The target is a ferredoxin, a member of a family of small iron-sulfur proteins that carry electrons.

Target sequence: MTAVPRRSGDPVEESAATDPGADSDEPVVVRVDRDRCIGSGMCAISVPAALALGPDGLARPLAGYASGGAELTPELAEAVEFCPVEALVLHSARGGHRIAPAE

The starting binder is a helical miniprotein of 78 residues: SEKEMERIAERMFIFQKILIRRKLASLSKKKIERALDKFEKSHKKLVKKYLKTLDPKEFGKEATSLFLDTVEEAKNNQ

Predicted starting complex, target first:
């Protein structure tokens, strides 16, 4: 057995953010409006677990945020709110209805 | 249009300031405010440049680069 104990684990998310908001528990997917996206990369910097720049230079959702659903974090909600061109839209992964931004 | 470009620039500036404060949260308040002041001055110059060309894609690339440089410089100068 060649077990080497890890001295430090992966960077731990500071918290499993316990969101007090009622709507934060619903899994979401992210859609990117390719016609509006300018490819600045700021959303990928802010929420690297959810968004990256694709080979076309535009934002694309990652993992469960692309399909199936993942946690709506405060950081993701912030990125959607402050997208300079409003190219990001959150939908319920269960019902498909738009969650953010409001219509 | 010029108004659309100004809106994009302002929204990006607001978002970037929030993120600068977060990424520099371990620094003193004085250092954070100095970094934000330098960022704001540089951002204004960048906006003036891109109001002439109305190229939001290139503006976005340069504004992101400015953000990253601002954070890196502040952390390296502590």
């Amino acid at each position: 057995m060649t077990a080497v104990p890890r001295r430090s684990g992966d960077p731990v998310e500071e918290s499993a953010a316990t969101d007090p908001g009622a709507d934060s528990d619903e899994p979401v997917v992210v859609r990117v409006d390719r016609d509006r996206c300018i490819g600045s990369g700021m959303c990928a910097i802010s929420v690297p677990a959810a968004l990256a720049l694709g080979p076309d230079g535009l934002a694309r959702p990652l993992a469960g945020y692309a399909s199936g659903g993942a946690e709506l974090t405060p950081e993701l909600a912030e990125a959607v709110e402050f997208c300079p061109v409003e190219a990001l839209v959150l939908h319920s992964a269960r019902g498909g209805h738009r969650i953010a931004p409001a219509e | 249009s010029e108004k659309e470009m100004e809106r994009i620039a302002e929204r990006m500036f607001i978002f970037q300031k929030i993120l600068i404060r977060r990424k520099l949260a371990s620094l003193s308040k004085k250092k954070i405010e100095r970094a934000l002041d330098k960022f704001e001055k540089s951002h204004k110059k960048l906006v003036k440049k891109y109001l002439k060309t109305l190229d939001p894609k290139e503006f976005g690339k340069e504004a992101t680069s400015l953000f990253l440089d601002t954070v890196e410089e502040a952390k390296n100068n502590q």

The site on the target combines helical residues (M42, I45, S46, E75, E78, A79, E81 and F82) with loop residues (I38, S40 and C83 through E86). The binder meets it with its first and third helices. Every structure and binding outcome here is computed, and none is measured. Each variant is built from the working design, the best so far, and compared with it. Substitutions are always in the binder.

## Positions 11 and 19

Would the R11K, L19A variant bind less well than the starting design? Yes, it is predicted to. In the binder's first helix, R11 hydrogen-bonds to the target backbone at E81 and C83, lies against P84 and forms a salt bridge with E86, while L19 rests on the target's S46. The variant cannot be placed reliably, so its contacts are unknown. Lysine keeps the charge but lacks arginine's broad array of hydrogen-bond donors, and alanine has less reach than leucine. Either could be responsible.

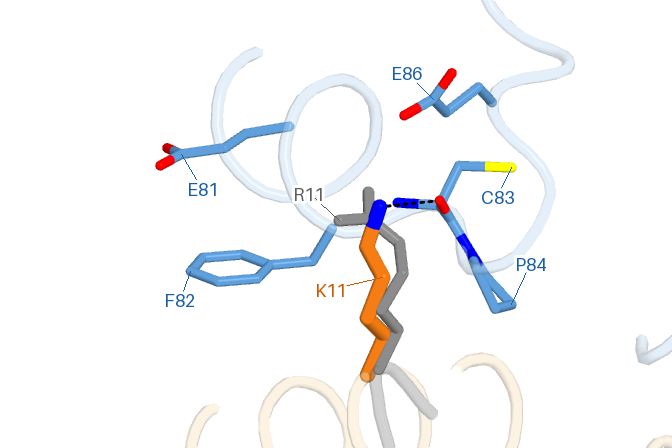
R11K is shown near target E81, C83, P84 and E86, with the old side chain gray, the new one orange and target residues blue. In every panel, a dashed line is a polar contact in that particular model; the text follows the consensus of the predictions, so the two can differ.

## Position 11

Does R11D weaken binding? Yes, according to the prediction, which yields no dependable bound arrangement. Aspartate cannot donate arginine's hydrogen bonds, and it would bring negative charge toward the target's E86 and backbone carbonyls. This lone substitution suggests that the site needs a positive donor here.

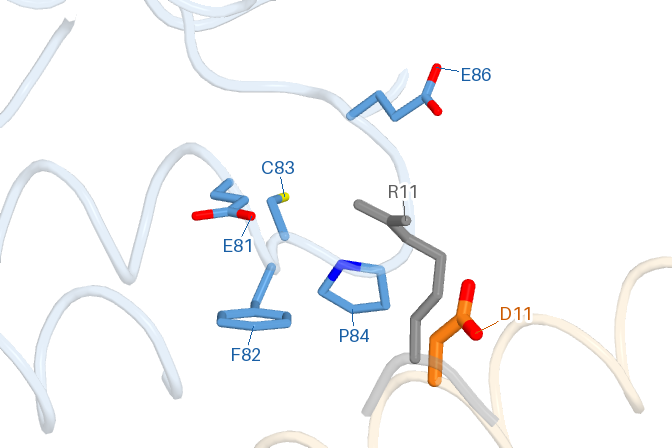
R11D is shown with target E81, C83, P84 and E86.

## Positions 11, 12 and 64

Is the combination of R11T, M12V and T64L likely to strengthen binding? No, it probably weakens it greatly. The binder's M12 ordinarily touches the target's P84, and T64, in the third helix, hydrogen-bonds to the backbone of S40 while contacting M42. The variant's position on the target is uncertain. Threonine and valine shorten the reach toward the P84 loop, and leucine has no hydroxyl to offer S40, but their effects cannot be separated.

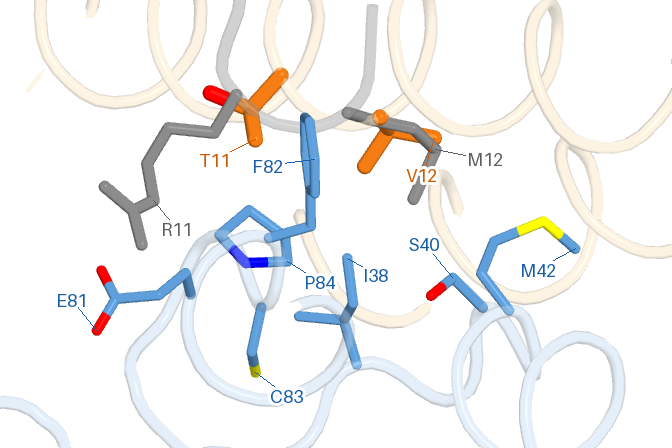
R11T and M12V are shown with target S40, M42, E81, C83 and P84.

## Positions 16 and 18

Is the Q16I, I18H variant a gain or a loss for binding? The prediction indicates a loss. In the working design's first helix, Q16 lies against the target's M42 and I18 against F82. No trustworthy complex emerges for the variant. A branched residue may fit poorly at 16, or a more polar one may cover F82 less well at 18.

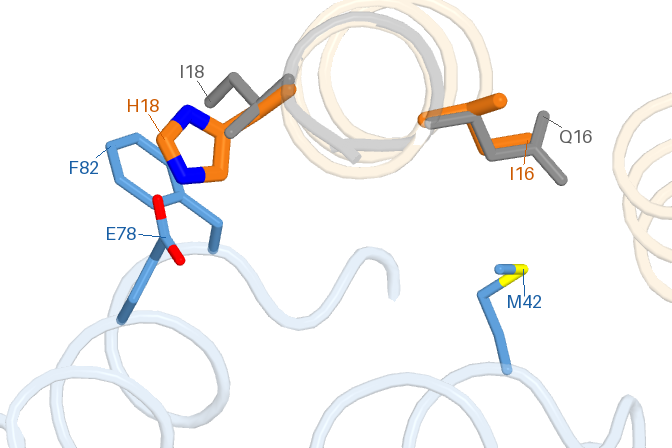
Q16I and I18H are shown with target M42, E78 and F82.

## Positions 22 and 64

How would binding shift if the binder took on R22Y and T64L? It would likely weaken. Tyrosine cannot replace the salt bridge from R22, in the first helix, to the target's E78, and leucine cannot supply T64's hydrogen bond to S40. The modelled placement is unreliable, and either loss might account for the result. The starting sequence remains the working design.

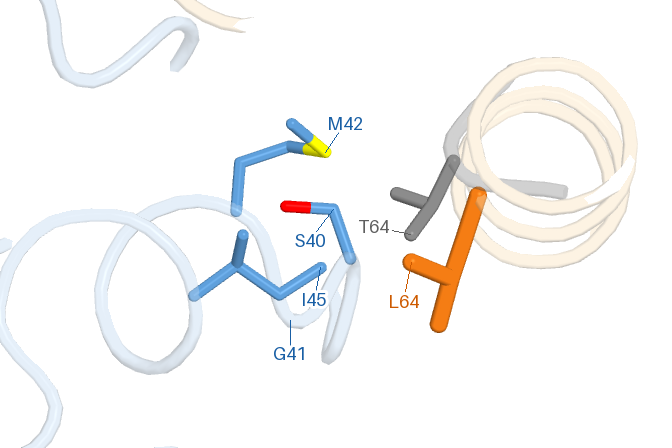
T64L is shown with target S40, G41, M42 and I45.

## Positions 14, 15 and 18

How do I14A, F15H and I18R rate together? Most likely as beneficial to binding, and this variant becomes the working design. All three positions in the first helix still touch the target's F82. H15 retains the old phenylalanine's contacts with E78 and A79 but gives up M42 and S46, while R18 adds a salt bridge to E78. More polar side chains may suit this boundary between an aromatic ring and an acid, though no single substitution can take the credit.

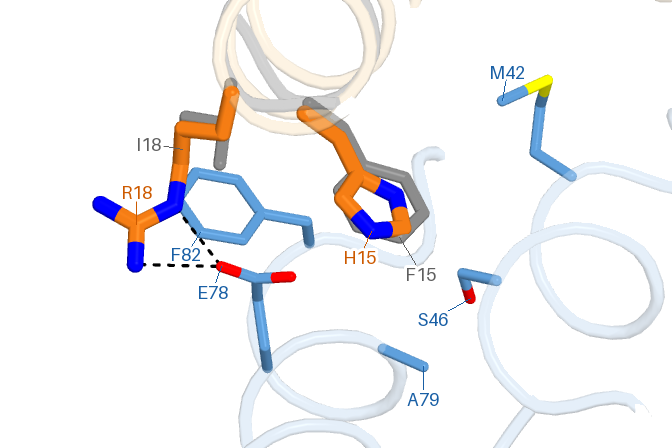
F15H and I18R are shown with target M42, S46, E78, A79 and F82.

## Position 15

Would the H15Y variant bind less well than the working design? Yes, less well in the prediction. Tyrosine keeps histidine's contacts with the target's E78, A79 and F82, reaches M42 and hydrogen-bonds to S46. Elsewhere, however, the binder's I8 loses touch with P84. The larger ring may displace the helix, so added local contacts need not improve the whole interface.

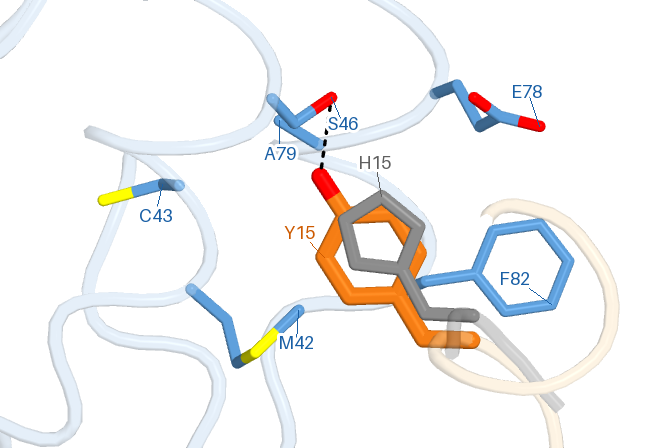
H15Y is shown with target M42, S46, E78, A79 and F82.

## Positions 23, 56 and 61

Does combining K23R, P56N and K61R weaken binding? No, it is predicted to strengthen it, and all three are carried forward. In the first helix, K23 only grazes the target's I45, whereas R23 hydrogen-bonds to its backbone. In the third helix, position 56 merely brushes I38 and position 61 makes no lasting contact, before or after. Meanwhile, the binder's H15 loses contact with A79, and R18 stops nestling against E78 but keeps the salt bridge. The new hydrogen bond could help, as could effects on the binder's own fold.

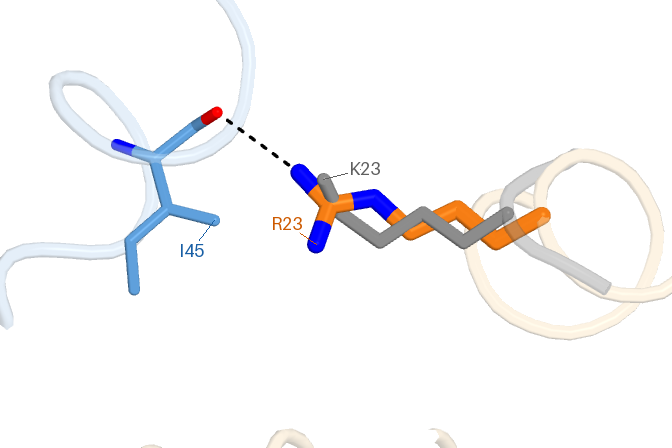
K23R is shown with target I45.

## Position 57

Is K57L likely to strengthen binding? No, it is expected to weaken it sharply. K57, in the third helix, lies against the target's I38, which the shorter leucine hardly reaches. That small difference does not explain so large an effect. Losing a positive charge near an acidic target may contribute.

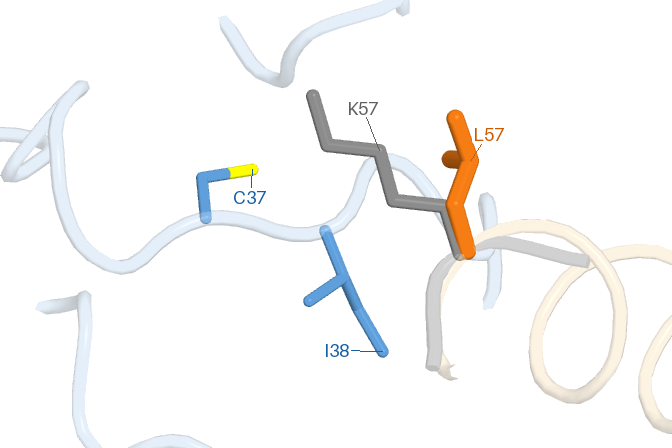
K57L is shown with target C37 and I38.

## Positions 18, 19 and 67

Is the R18Y, L19D, F67Y variant a gain or a loss? Seemingly a large loss for predicted binding. Y18 still touches the target's F82 but cannot form the salt bridge with E78. D19 loses leucine's contact with S46, while Y67, in the third helix, stays against M42 as phenylalanine does. The binder also loses the contacts of I8 with P84 and H15 with E78, along with R23's hydrogen bond to I45. An acid in place of a hydrophobic interface residue is a plausible cause, though it is not tested alone.

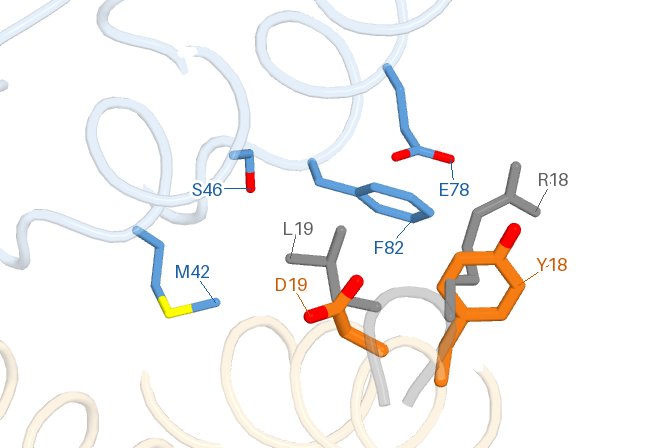
R18Y and L19D are shown with target M42, S46, E78 and F82.

## Position 64

How would binding shift with T64W? It would likely weaken a great deal, and the model finds no convincing way to seat the binder. Threonine fits beside the target's M42 while hydrogen-bonding to the S40 backbone. Tryptophan is much bulkier and lacks that hydroxyl. Along with the T64L variants, this suggests that the position needs a small, polar side chain.

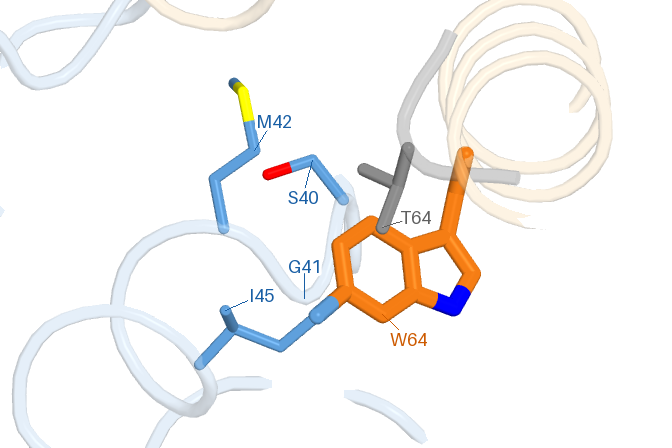
T64W is shown with target S40, G41, M42 and I45.

## Positions 8, 11 and 67

How does the combination of I8V, R11Y and F67Y rate? Most likely as very harmful to binding. The binder's I8 normally covers the target's P84 and V85, next to R11's polar network, while F67 meets M42. The variant's binding geometry is unresolved. Losing arginine fits the earlier results, but the shorter valine or the added hydroxyl at 67 may also matter.

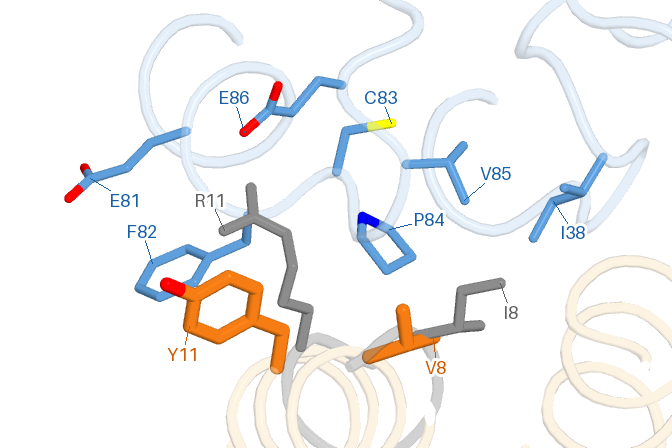
I8V and R11Y are shown with target E81, C83, P84, V85 and E86.

## Position 18

Would the R18I variant bind less well than the working design? No, it is predicted to bind better, and it becomes the working design. Restoring the original isoleucine preserves contact with the target's F82 and removes a salt bridge to E78. The binder's H15 now hydrogen-bonds to E78, so arginine may have been competing for that partner. This also suggests that the earlier gain from I14A, F15H and I18R owes more to positions 14 or 15.

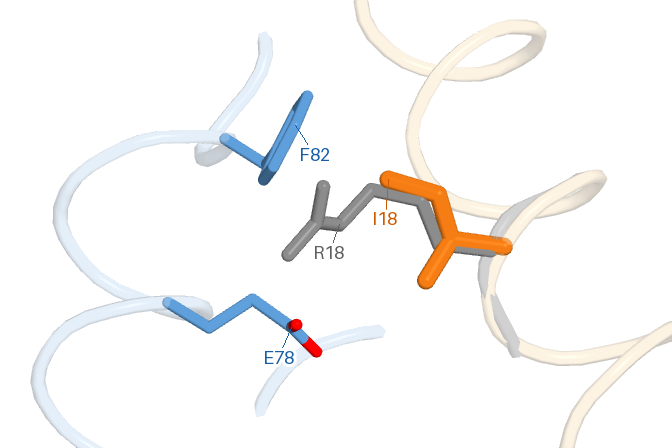
R18I is shown with target E78 and F82.

## Position 14

Does A14V weaken binding? No, predicted binding looks essentially unaffected. Both side chains touch the target's F82, and valine's extra bulk appears to add little. The working design keeps alanine.

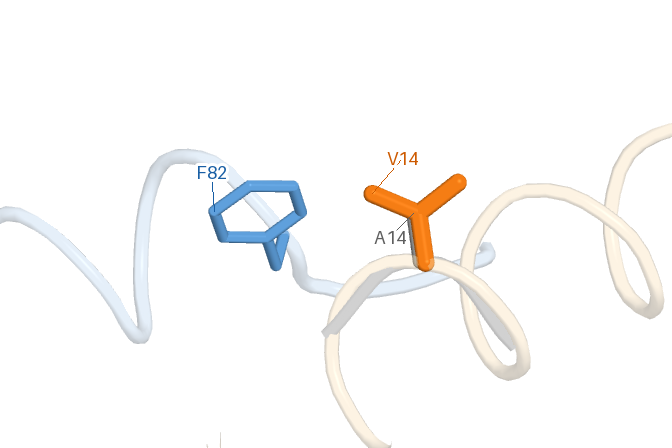
A14V is shown with target F82.

## Positions 23 and 60

Are R23E and G60A together likely to strengthen binding? Yes, likely, and both enter the working design. E23 has no persistent target contact, giving up arginine's hydrogen bond to I45. In the third helix, G60 scarcely meets the target's I38 and S40, whereas alanine's methyl group sits against both. Alanine also favors helices more than glycine does. It is the more plausible source of the gain, although the pair is only tested together.

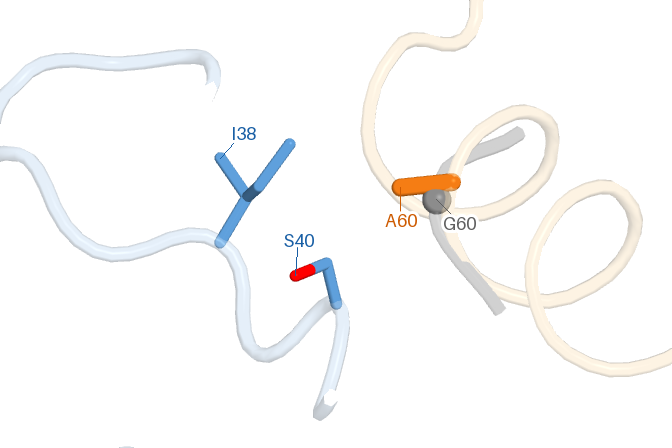
G60A is shown with target I38 and S40.

## Positions 11 and 68

Is the R11Y, L68A variant a gain or a loss? Seemingly a heavy loss for modelled binding. Y11 lies against the target's F82 and P84 but loses arginine's backbone hydrogen bonds and salt bridge to E86. In the third helix, A68 falls short of I45, which leucine reaches. The binder's K57 regains contact with I38, but M12 leaves S40 and H15 loses its hydrogen bond to E78. Both substitutions remove interactions, so both may contribute.

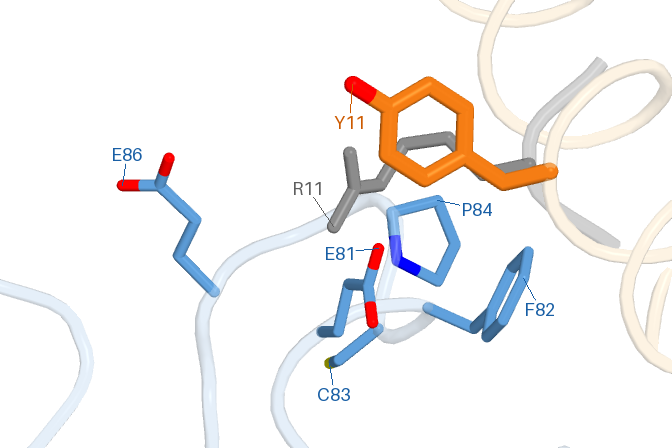
R11Y is shown with target E81, F82, C83, P84 and E86.

## What the target asks of a binder

The best design is the one produced by R23E and G60A: SEKEMERIAERMFAHQKILIRRELASLSKKKIERALDKFEKSHKKLVKKYLKTLDNKEFAREATSLFLDTVEEAKNNQ

Relative to the start, it carries I14A, F15H, K23E, P56N, G60A and K61R. It is predicted to bind far better, with a confidently modelled interface.

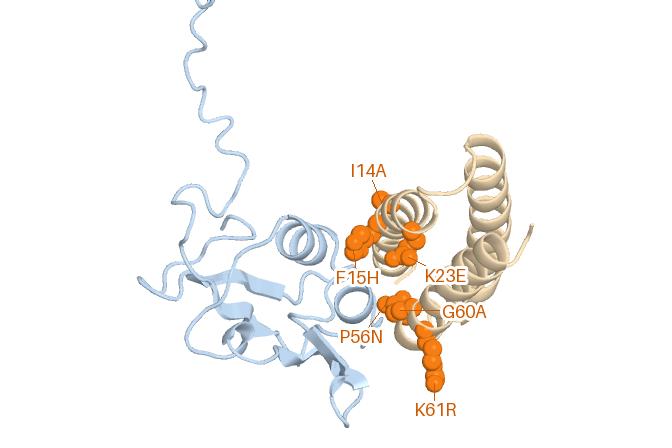
The final complex is shown with the target pale blue, the binder pale orange and side chains that differ from the start as orange spheres.

The predictions favor arginine at binder position 11, donating hydrogen bonds to the target backbone at E81 and C83 and pairing with E86. Every variant that replaces it fares worse. In the final model, the binder's R7 also pairs with E86, while I8 and M12 cover the neighboring P84.

Around the target's F82, the predictions favor compact side chains: alanine or valine at 14, histidine at 15 and isoleucine at 18. The target's E78 is served by the binder's H15 and R22, and a further arginine at 18 appears counterproductive.

Along the target's I38 to S46 stretch, the favored design has small residues at 60 and 64, with threonine's hydroxyl bonding to the S40 backbone. The binder's Q16 and F67 meet M42, L19 meets S46 and L68 meets I45, although these four are only changed in combinations.

The clearest substitutions to avoid are an acid at 11, tyrosine at 15, leucine in place of K57 and a bulky ring at 64. Overall, the predictions favor close fit and well-placed polar groups over added bulk or extra salt bridges.